# Shaping a minibinder against an XRE family regulator

A methionine on one of the target's helices lies at the heart of this site, flanked by leucine, valine and alanine, with a stretch of β-strand alongside. The target is a putative bacterial transcriptional regulator of the XRE family, and the binder is a helical protein of 75 residues.

Target: MEVMVATTEPVRTSESDRAGKMLRDWRLRKGLSQLALSSQAGISARHLSFVETGRSVPSTELIVHLGEHLEIPLRERNRILLAAGHAPVYSHHRPDDPELAVVRSELSQMIAAVEPVPAVICDRHWGLVEANGTIAVLLDGCAPHLLEPPANVLRLTLHPDGMAPRIANLATIRNHLIGQVRRRAEWTGDRVLADLARELSAYSSDSDEESESVDDSVVVPLRLRHPDGELSFFTMAAALTSARDVTIDEYTVELFAPADGRTREFLTDHA

Starting design: SRREIRRILVAYALQAAELLLDFFPGGEADDAIDRLLARWAPALREDDDDEEARRLRARFRRVERRLERARRRRR

Backbone model:
């Protein structure tokens, strides 16, 4: 019979190690030394060091405070809170929540008002939340099953039965978009995003060449074949930012701004 | 808060109006810009008078002036 060795204290290092590591990773992403962050946040560098190495458990207040200084996304702040053994602070709405329906209605009115510029609202998985009427110009010819809820903007763009046959610079667009999904999947650990990246990668054609990822600072135009001449768009994305709601914090607005005069005139005439 | 959400939506509307001014210099989007500004002006007028609200109101006025100048130059 084997005798269990009892410890006098519960082991707490795994929880504080994870939260501290997550905070350190976010500090490093911002390019800040411990001294710089602690100075900005008004805490001692020694205290920050103890938190990051798991020698001290960060309080709820400290995690919220550092999260604000590091501009950590609210979902990730909740993950750090949970890793430290604290309750999450930032609310989360289900897709069918009535309060969220009010926000979605306001967003829908906003993107309707930007017509004739095509616009969509996406969630954290590029799931289609709202679209204005002009988006139909981009989606013409897409197979109906791709449009059935829940629709996905990246699937619509890259699927062989979607927009892909009309994209003149498909290889560049594919590599750009898949790169974004992979980076977010790695950053968040989100398996839905990892699965999406694999799915999108599987759409390869014989003409596609694997290329290195495009620098995120480079604007990549979407070039669409059209009988009246090639249409060209810059995709512009803006994150909605919320101080307290995870779901709203993760919405983005994407505008498809015309990149040239022909495209501008086309939108004006056909919107 | 609902005030925070409204400020986020106003900021987006102003950004959209600025982009429309940039991409439609011939006035093709003037009606869309007018709709954006009219839809969200009450939210700004009814907001508190703190620093963030003042910045949003100033940005709103700058967009209005850009639109007005663009209209005059096209005459």
């Amino acid at each position: 019979m084997e005798v269990m060795v009892a410890t006098t204290e519960p082991v707490r290092t795994s929880e504080s190690d994870r939260a501290g590591k997550m905070l350190r990773d976010w500090r490093l992403r911002k390019g800040l030394s411990q001294l710089a962050l602690s100075s900005q946040a008004g805490i001692s560098a020694r205290h920050l060091s103890f938190v990051e190495t798991g020698r001290s458990v960060p309080s709820t207040e400290l995690i919220v405070h550092l999260g604000e200084h590091l501009e950590i996304p609210l979902r990730e702040r909740n993950r750090i809170l949970l890793a430290a053994g604290h309750a999450p602070v930032y609310s989360h709405h289900r897709p069918d929540d009535p309060e969220l329906a009010v926000v979605r209605s306001e967003l829908s009115q906003m993107i309707a008002a930007v017509e004739p510029v095509p616009a969509v609202i996406c969630d954290r998985h590029w799931g289609l939340v709202e679209a204005n009427g002009t988006i139909a110009v981009l989606l013409d010819g897409c197979a109906p099953h791709l449009l059935e809820p829940p629709a996905n903007v990246l699937r619509l763009t890259l699927h062989p039965d979607g927009m892909a046959p009309r994209i003149a610079n498909l290889a560049t667009i594919r590599n750009h978009l898949i790169g974004q999904v992979r980076r977010r999947a790695e950053w968040t650990g989100d398996r839905v995003l990892a699965d999406l990246a694999r799915e999108l990668s599987a759409y390869s054609s014989d003409s596609d060449e694997e290329s290195e990822s495009v620098d995120d600072s480079v604007v990549v135009p979407l070039r669409l074949r059209h009988p009246d001449g090639e249409l060209s768009f810059f995709t512009m994305a803006a994150a909605l930012t919320s101080a307290r709601d995870v779901t709203i914090d993760e919405y983005t607005v994407e505008l498809f701004a015309p990149a040239d005069g022909r495209t501008r005139e086309f939108l004006t005439d056909h919107a | 808060s609902r005030r925070e959400i409204r400020r986020i939506l106003v900021a987006y509307a102003l950004q959209a109006a600025e982009l429309l001014l940039d991409f439609f210099p011939g006035g093709e989007a003037d009606d869309a810009i007018d709709r954006l500004l009219a839809r969200w002006a009450p939210a700004l007028r009814e907001d508190d008078d703190d620093e963030e609200a003042r910045r949003l109101r100033a940005r709103f006025r700058r967009v209005e002036r850009r639109l007005e100048r663009a209209r005059r130059r096209r005459r």

All structures here are predicted, and every change in binding is a model's estimate rather than a measurement. Each variant is built on the best design so far and compared with it. Substitutions are always in the binder.

## L20F + R39Y

L20F + R39Y scores far below the starting design. L20, in binder helix 1, rests against target V114 and V117, while R39 in helix 2 forms a salt bridge with E106 and a hydrogen bond to Q109. The variant cannot be placed reliably. Crowding or the lost charge could be responsible, but the two substitutions cannot be judged separately.

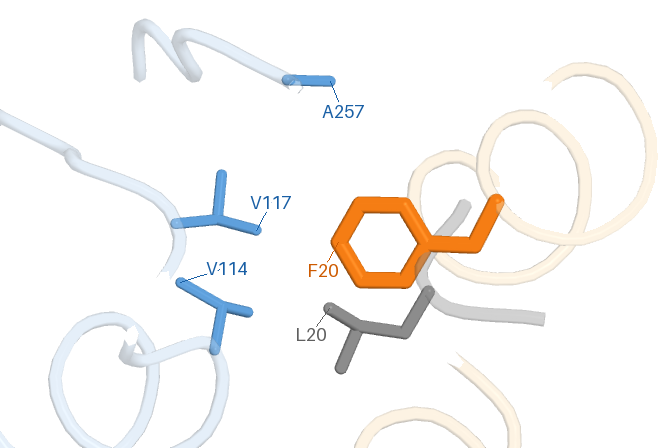
L20F near target V114, V117 and A257, with the old side chain in gray, the new one in orange and target residues in blue. These views use one predicted model apiece and draw its polar contacts as dashes; the discussion ignores those that don't recur across predictions.

## R7D

R7D leaves the modelled interaction about as strong as before. Neither residue makes lasting contact with the target from this spot in helix 1, which probably explains why reversing the charge is tolerated. The starting design stays.

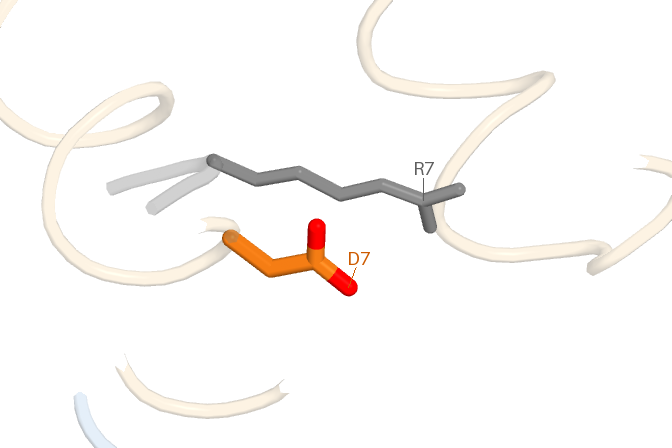
R7D, with no target residue close enough to draw.

## Q15E

Q15E is predicted to be harmless, but brings no gain. Glutamine lies against target strand residue A238, whereas glutamate only grazes it. That contact seems to matter little, and Q15 is retained.

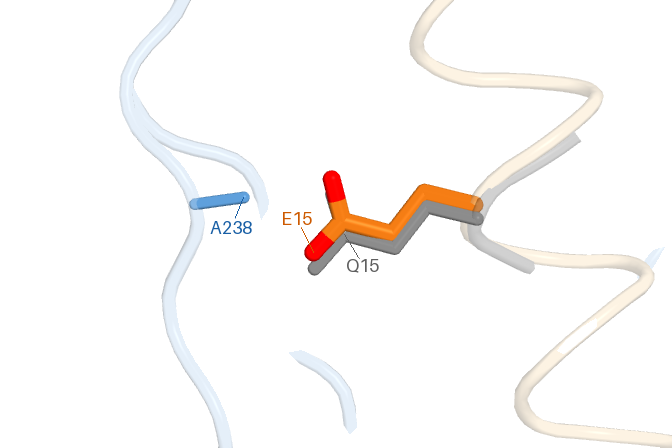
Q15E beside target A238.

## F23K

With F23K, the modelled interaction gets weaker. F23, at the end of helix 1, covers target M236 and A257, and its backbone hydrogen-bonds to R264. The lysine variant has no dependable placement, though a charge plausibly suits this nonpolar patch poorly.

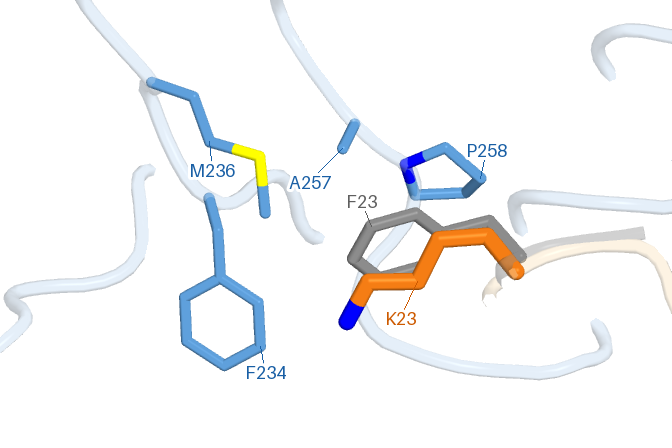
F23K, overlaid on the earlier design's pose, with target F234, M236, A257 and P258.

## F23M

F23M also scores below the starting design, and its position on the target is again uncertain. Methionine is uncharged, so charge cannot explain both results; a long, flexible side chain may be unwelcome here. Neither substitution is kept.

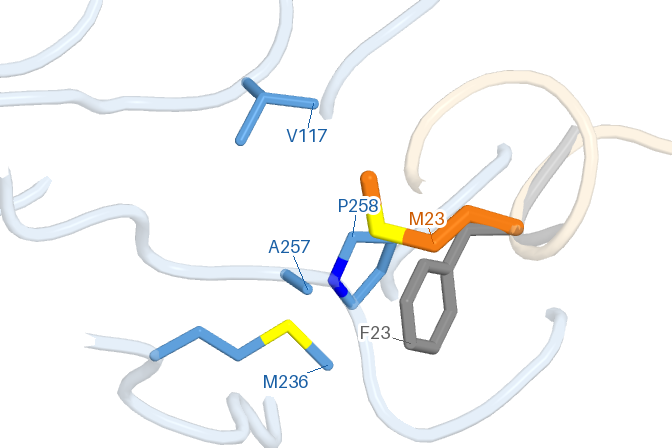
F23M, overlaid on the earlier design's pose, with target V117, M236, A257 and P258.

## I8A + A16L

I8A + A16L makes the modelled interaction much stronger and becomes the best design so far. In helix 1, A16 only brushes target V114, but leucine reaches M110 and V253, spanning the target's helix and strand. Meanwhile, position 8 gives up its contact with L240. Filling a hydrophobic gap at 16 is an attractive explanation, although neither substitution is tested alone.

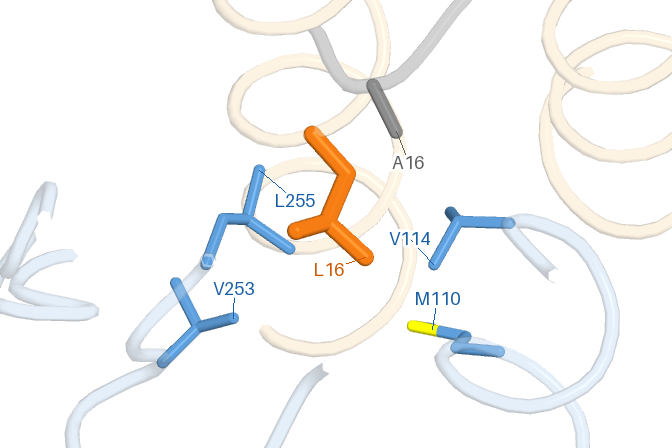
A16L among target M110, V114, V253 and L255.

## Q15Y

Q15Y scores level with the best design so far. In this background, Q15 hydrogen-bonds to the backbone of target A239 and touches L240; tyrosine leans on A238 instead. The exchange appears to be an even one, and glutamine stays.

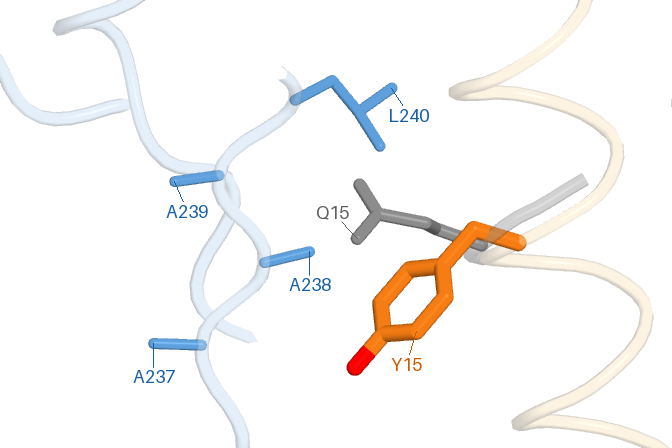
Q15Y along target A237, A238, A239 and L240.

## L16Q

L16Q is predicted to be very harmful and is discarded. Leucine nestles against target M110 and V253, whereas the glutamine variant finds no convincing placement. The two side chains are similar in size, so the likely cost is burying a polar amide among nonpolar groups.

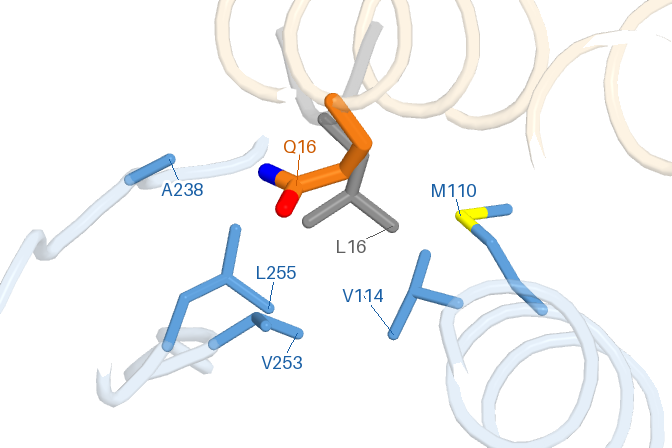
L16Q surrounded by target M110, V114, A238, V253 and L255.

## F23A

F23A scores above the best design so far and is carried forward. The ring touches target F234, M236 and A257; alanine keeps only M236. Elsewhere, binder L19 gains contact with A238, and L36 with V114.

A small, helix-favoring residue may let the binder settle more comfortably, something the longer lysine and methionine would not allow. Those were tried before I8A + A16L, however, so the comparison is imperfect.

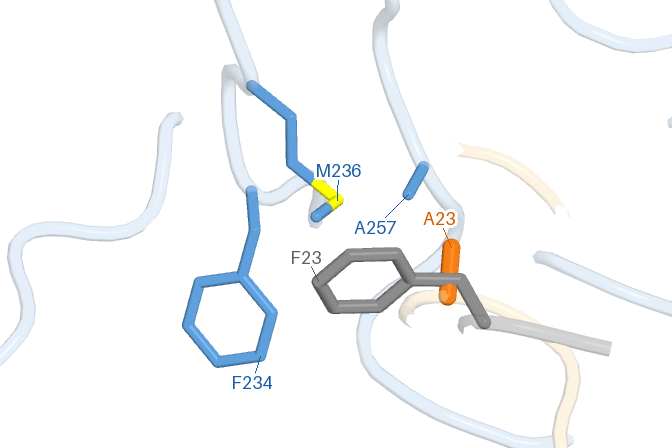
F23A next to target F234, M236 and A257.

## L19F

The modelled interaction gets much weaker with L19F, so leucine stays. From helix 1, L19 fits against target strand residues M236, A238 and L255, while phenylalanine retains only A238. Binder W40 also loses its hydrogen bond to E106. The rigid ring probably fits poorly and shifts the binder.

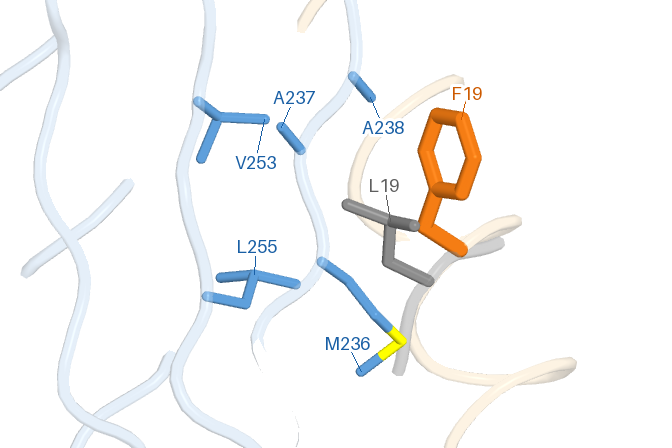
L19F facing target M236, A237, A238, V253 and L255.

## Y12A

Y12A is predicted to be helpful and joins the best design so far. The helix 1 tyrosine contacts target L107, M110, L240 and I248, and hydrogen-bonds to the I248 backbone. Alanine keeps M110 and L240, while binder I5 now reaches I248. The contacts alone do not explain the gain, though removing bulk may relieve crowding.

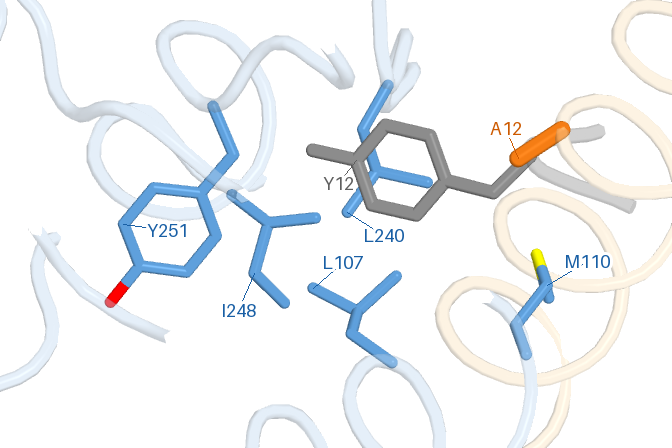
Y12A with target L107, M110, L240, I248 and Y251.

## Q15E

In this new background, Q15E makes no appreciable difference to the modelled interaction. Both side chains rest on target A238, and the added charge seems neither rewarded nor penalized. Q15 remains.

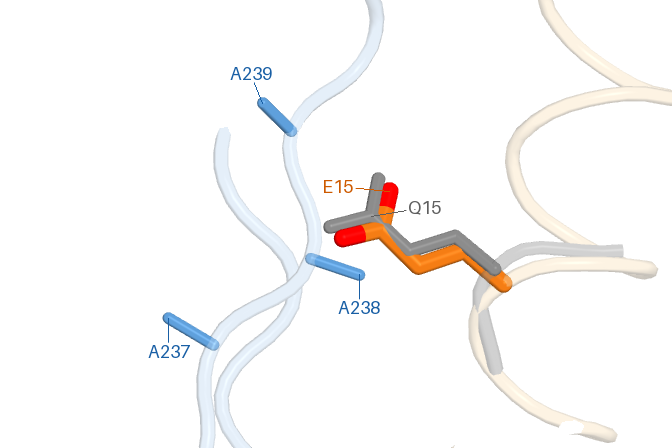
Q15E alongside target A237, A238 and A239.

## R3K

R3K scores about the same as the best design so far and is not adopted. Near the start of helix 1, neither residue engages the target consistently, and the positive charge is preserved.

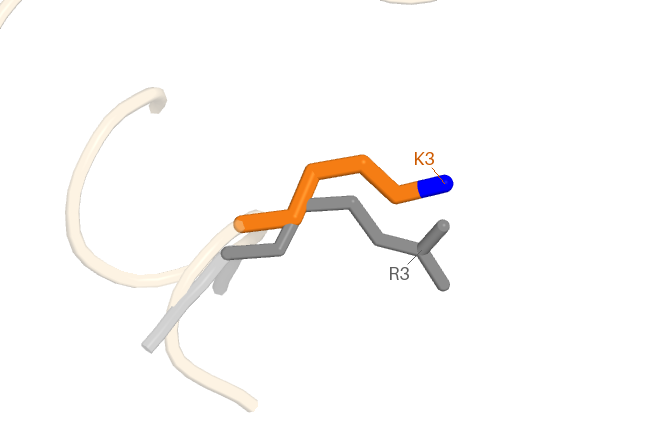
R3K, with no target residue near enough to show.

## R35P

R35P scores far below the best design so far. From helix 2, R35 lies against target A113 and hydrogen-bonds to the backbone of A113 and E115. Proline loses these contacts and, lacking a backbone NH, may also distort the helix. Binder L16 loses touch with V253 as well. Arginine is retained.

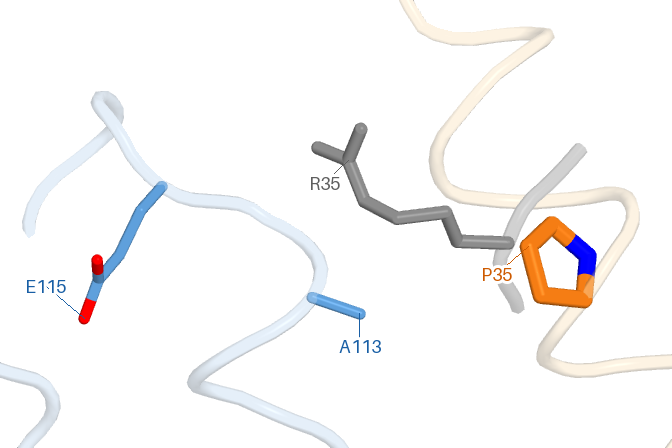
R35P opposite target A113 and E115.

## W40F

W40F is predicted to be harmful and is dropped. W40, in helix 2, covers target Q109 and M110 and hydrogen-bonds to E106. Phenylalanine holds on to M110 alone, suggesting that tryptophan's broader ring and its NH donor are useful here.

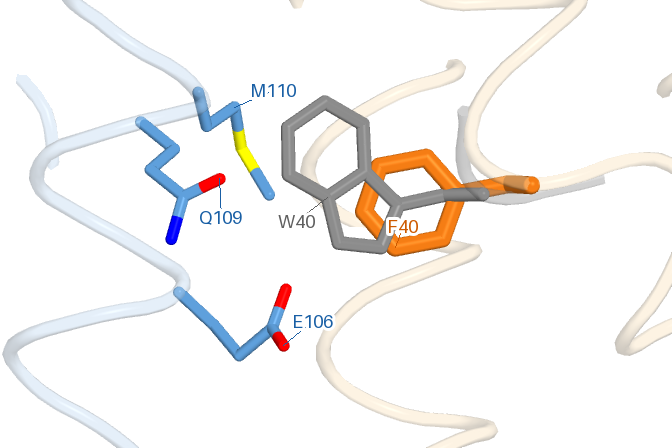
W40F near target E106, Q109 and M110.

## The resulting design

The best design overall carries I8A + Y12A + A16L + F23A. It scores far above the start, and its interface is predicted with confidence.

Final design: SRREIRRALVAAALQLAELLLDAFPGGEADDAIDRLLARWAPALREDDDDEEARRLRARFRRVERRLERARRRRR

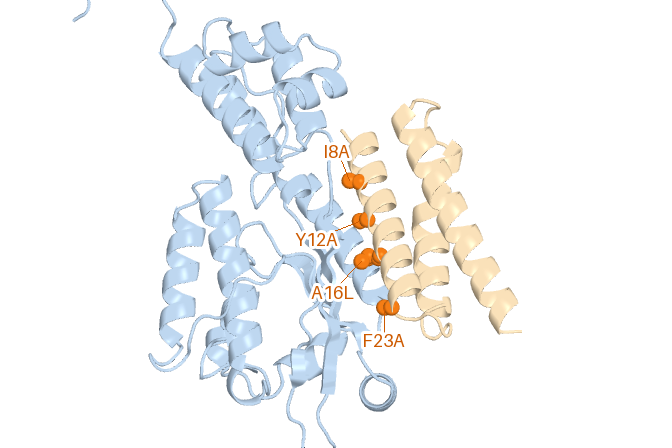
The whole final complex, with the target in pale blue, the binder in pale orange and side chains that differ from the start as orange spheres.

## What this target wants from a binder

The predictions favor a hydrophobic core of closely fitting side chains. Leucine suits binder position 16, against target M110, V253 and L255, and position 19, against M236 and L255. Alanine is preferred to the original aromatics at 12 and 23. I5, L9, L20, F24 and L36 extend the modelled nonpolar surface, though none is varied alone.

On helix 2, the predictions favor arginine at 35, bonding to the target's backbone, and tryptophan at 40, covering M110 and bonding to E106. R39 also pairs with E106, but its contribution is not isolated.

Positions 3, 7 and 15 tolerate the substitutions tried. The model argues against a polar residue at 16, a bulky ring at 19, lysine or methionine at 23, proline at 35, phenylalanine at 40, and the combination L20F + R39Y.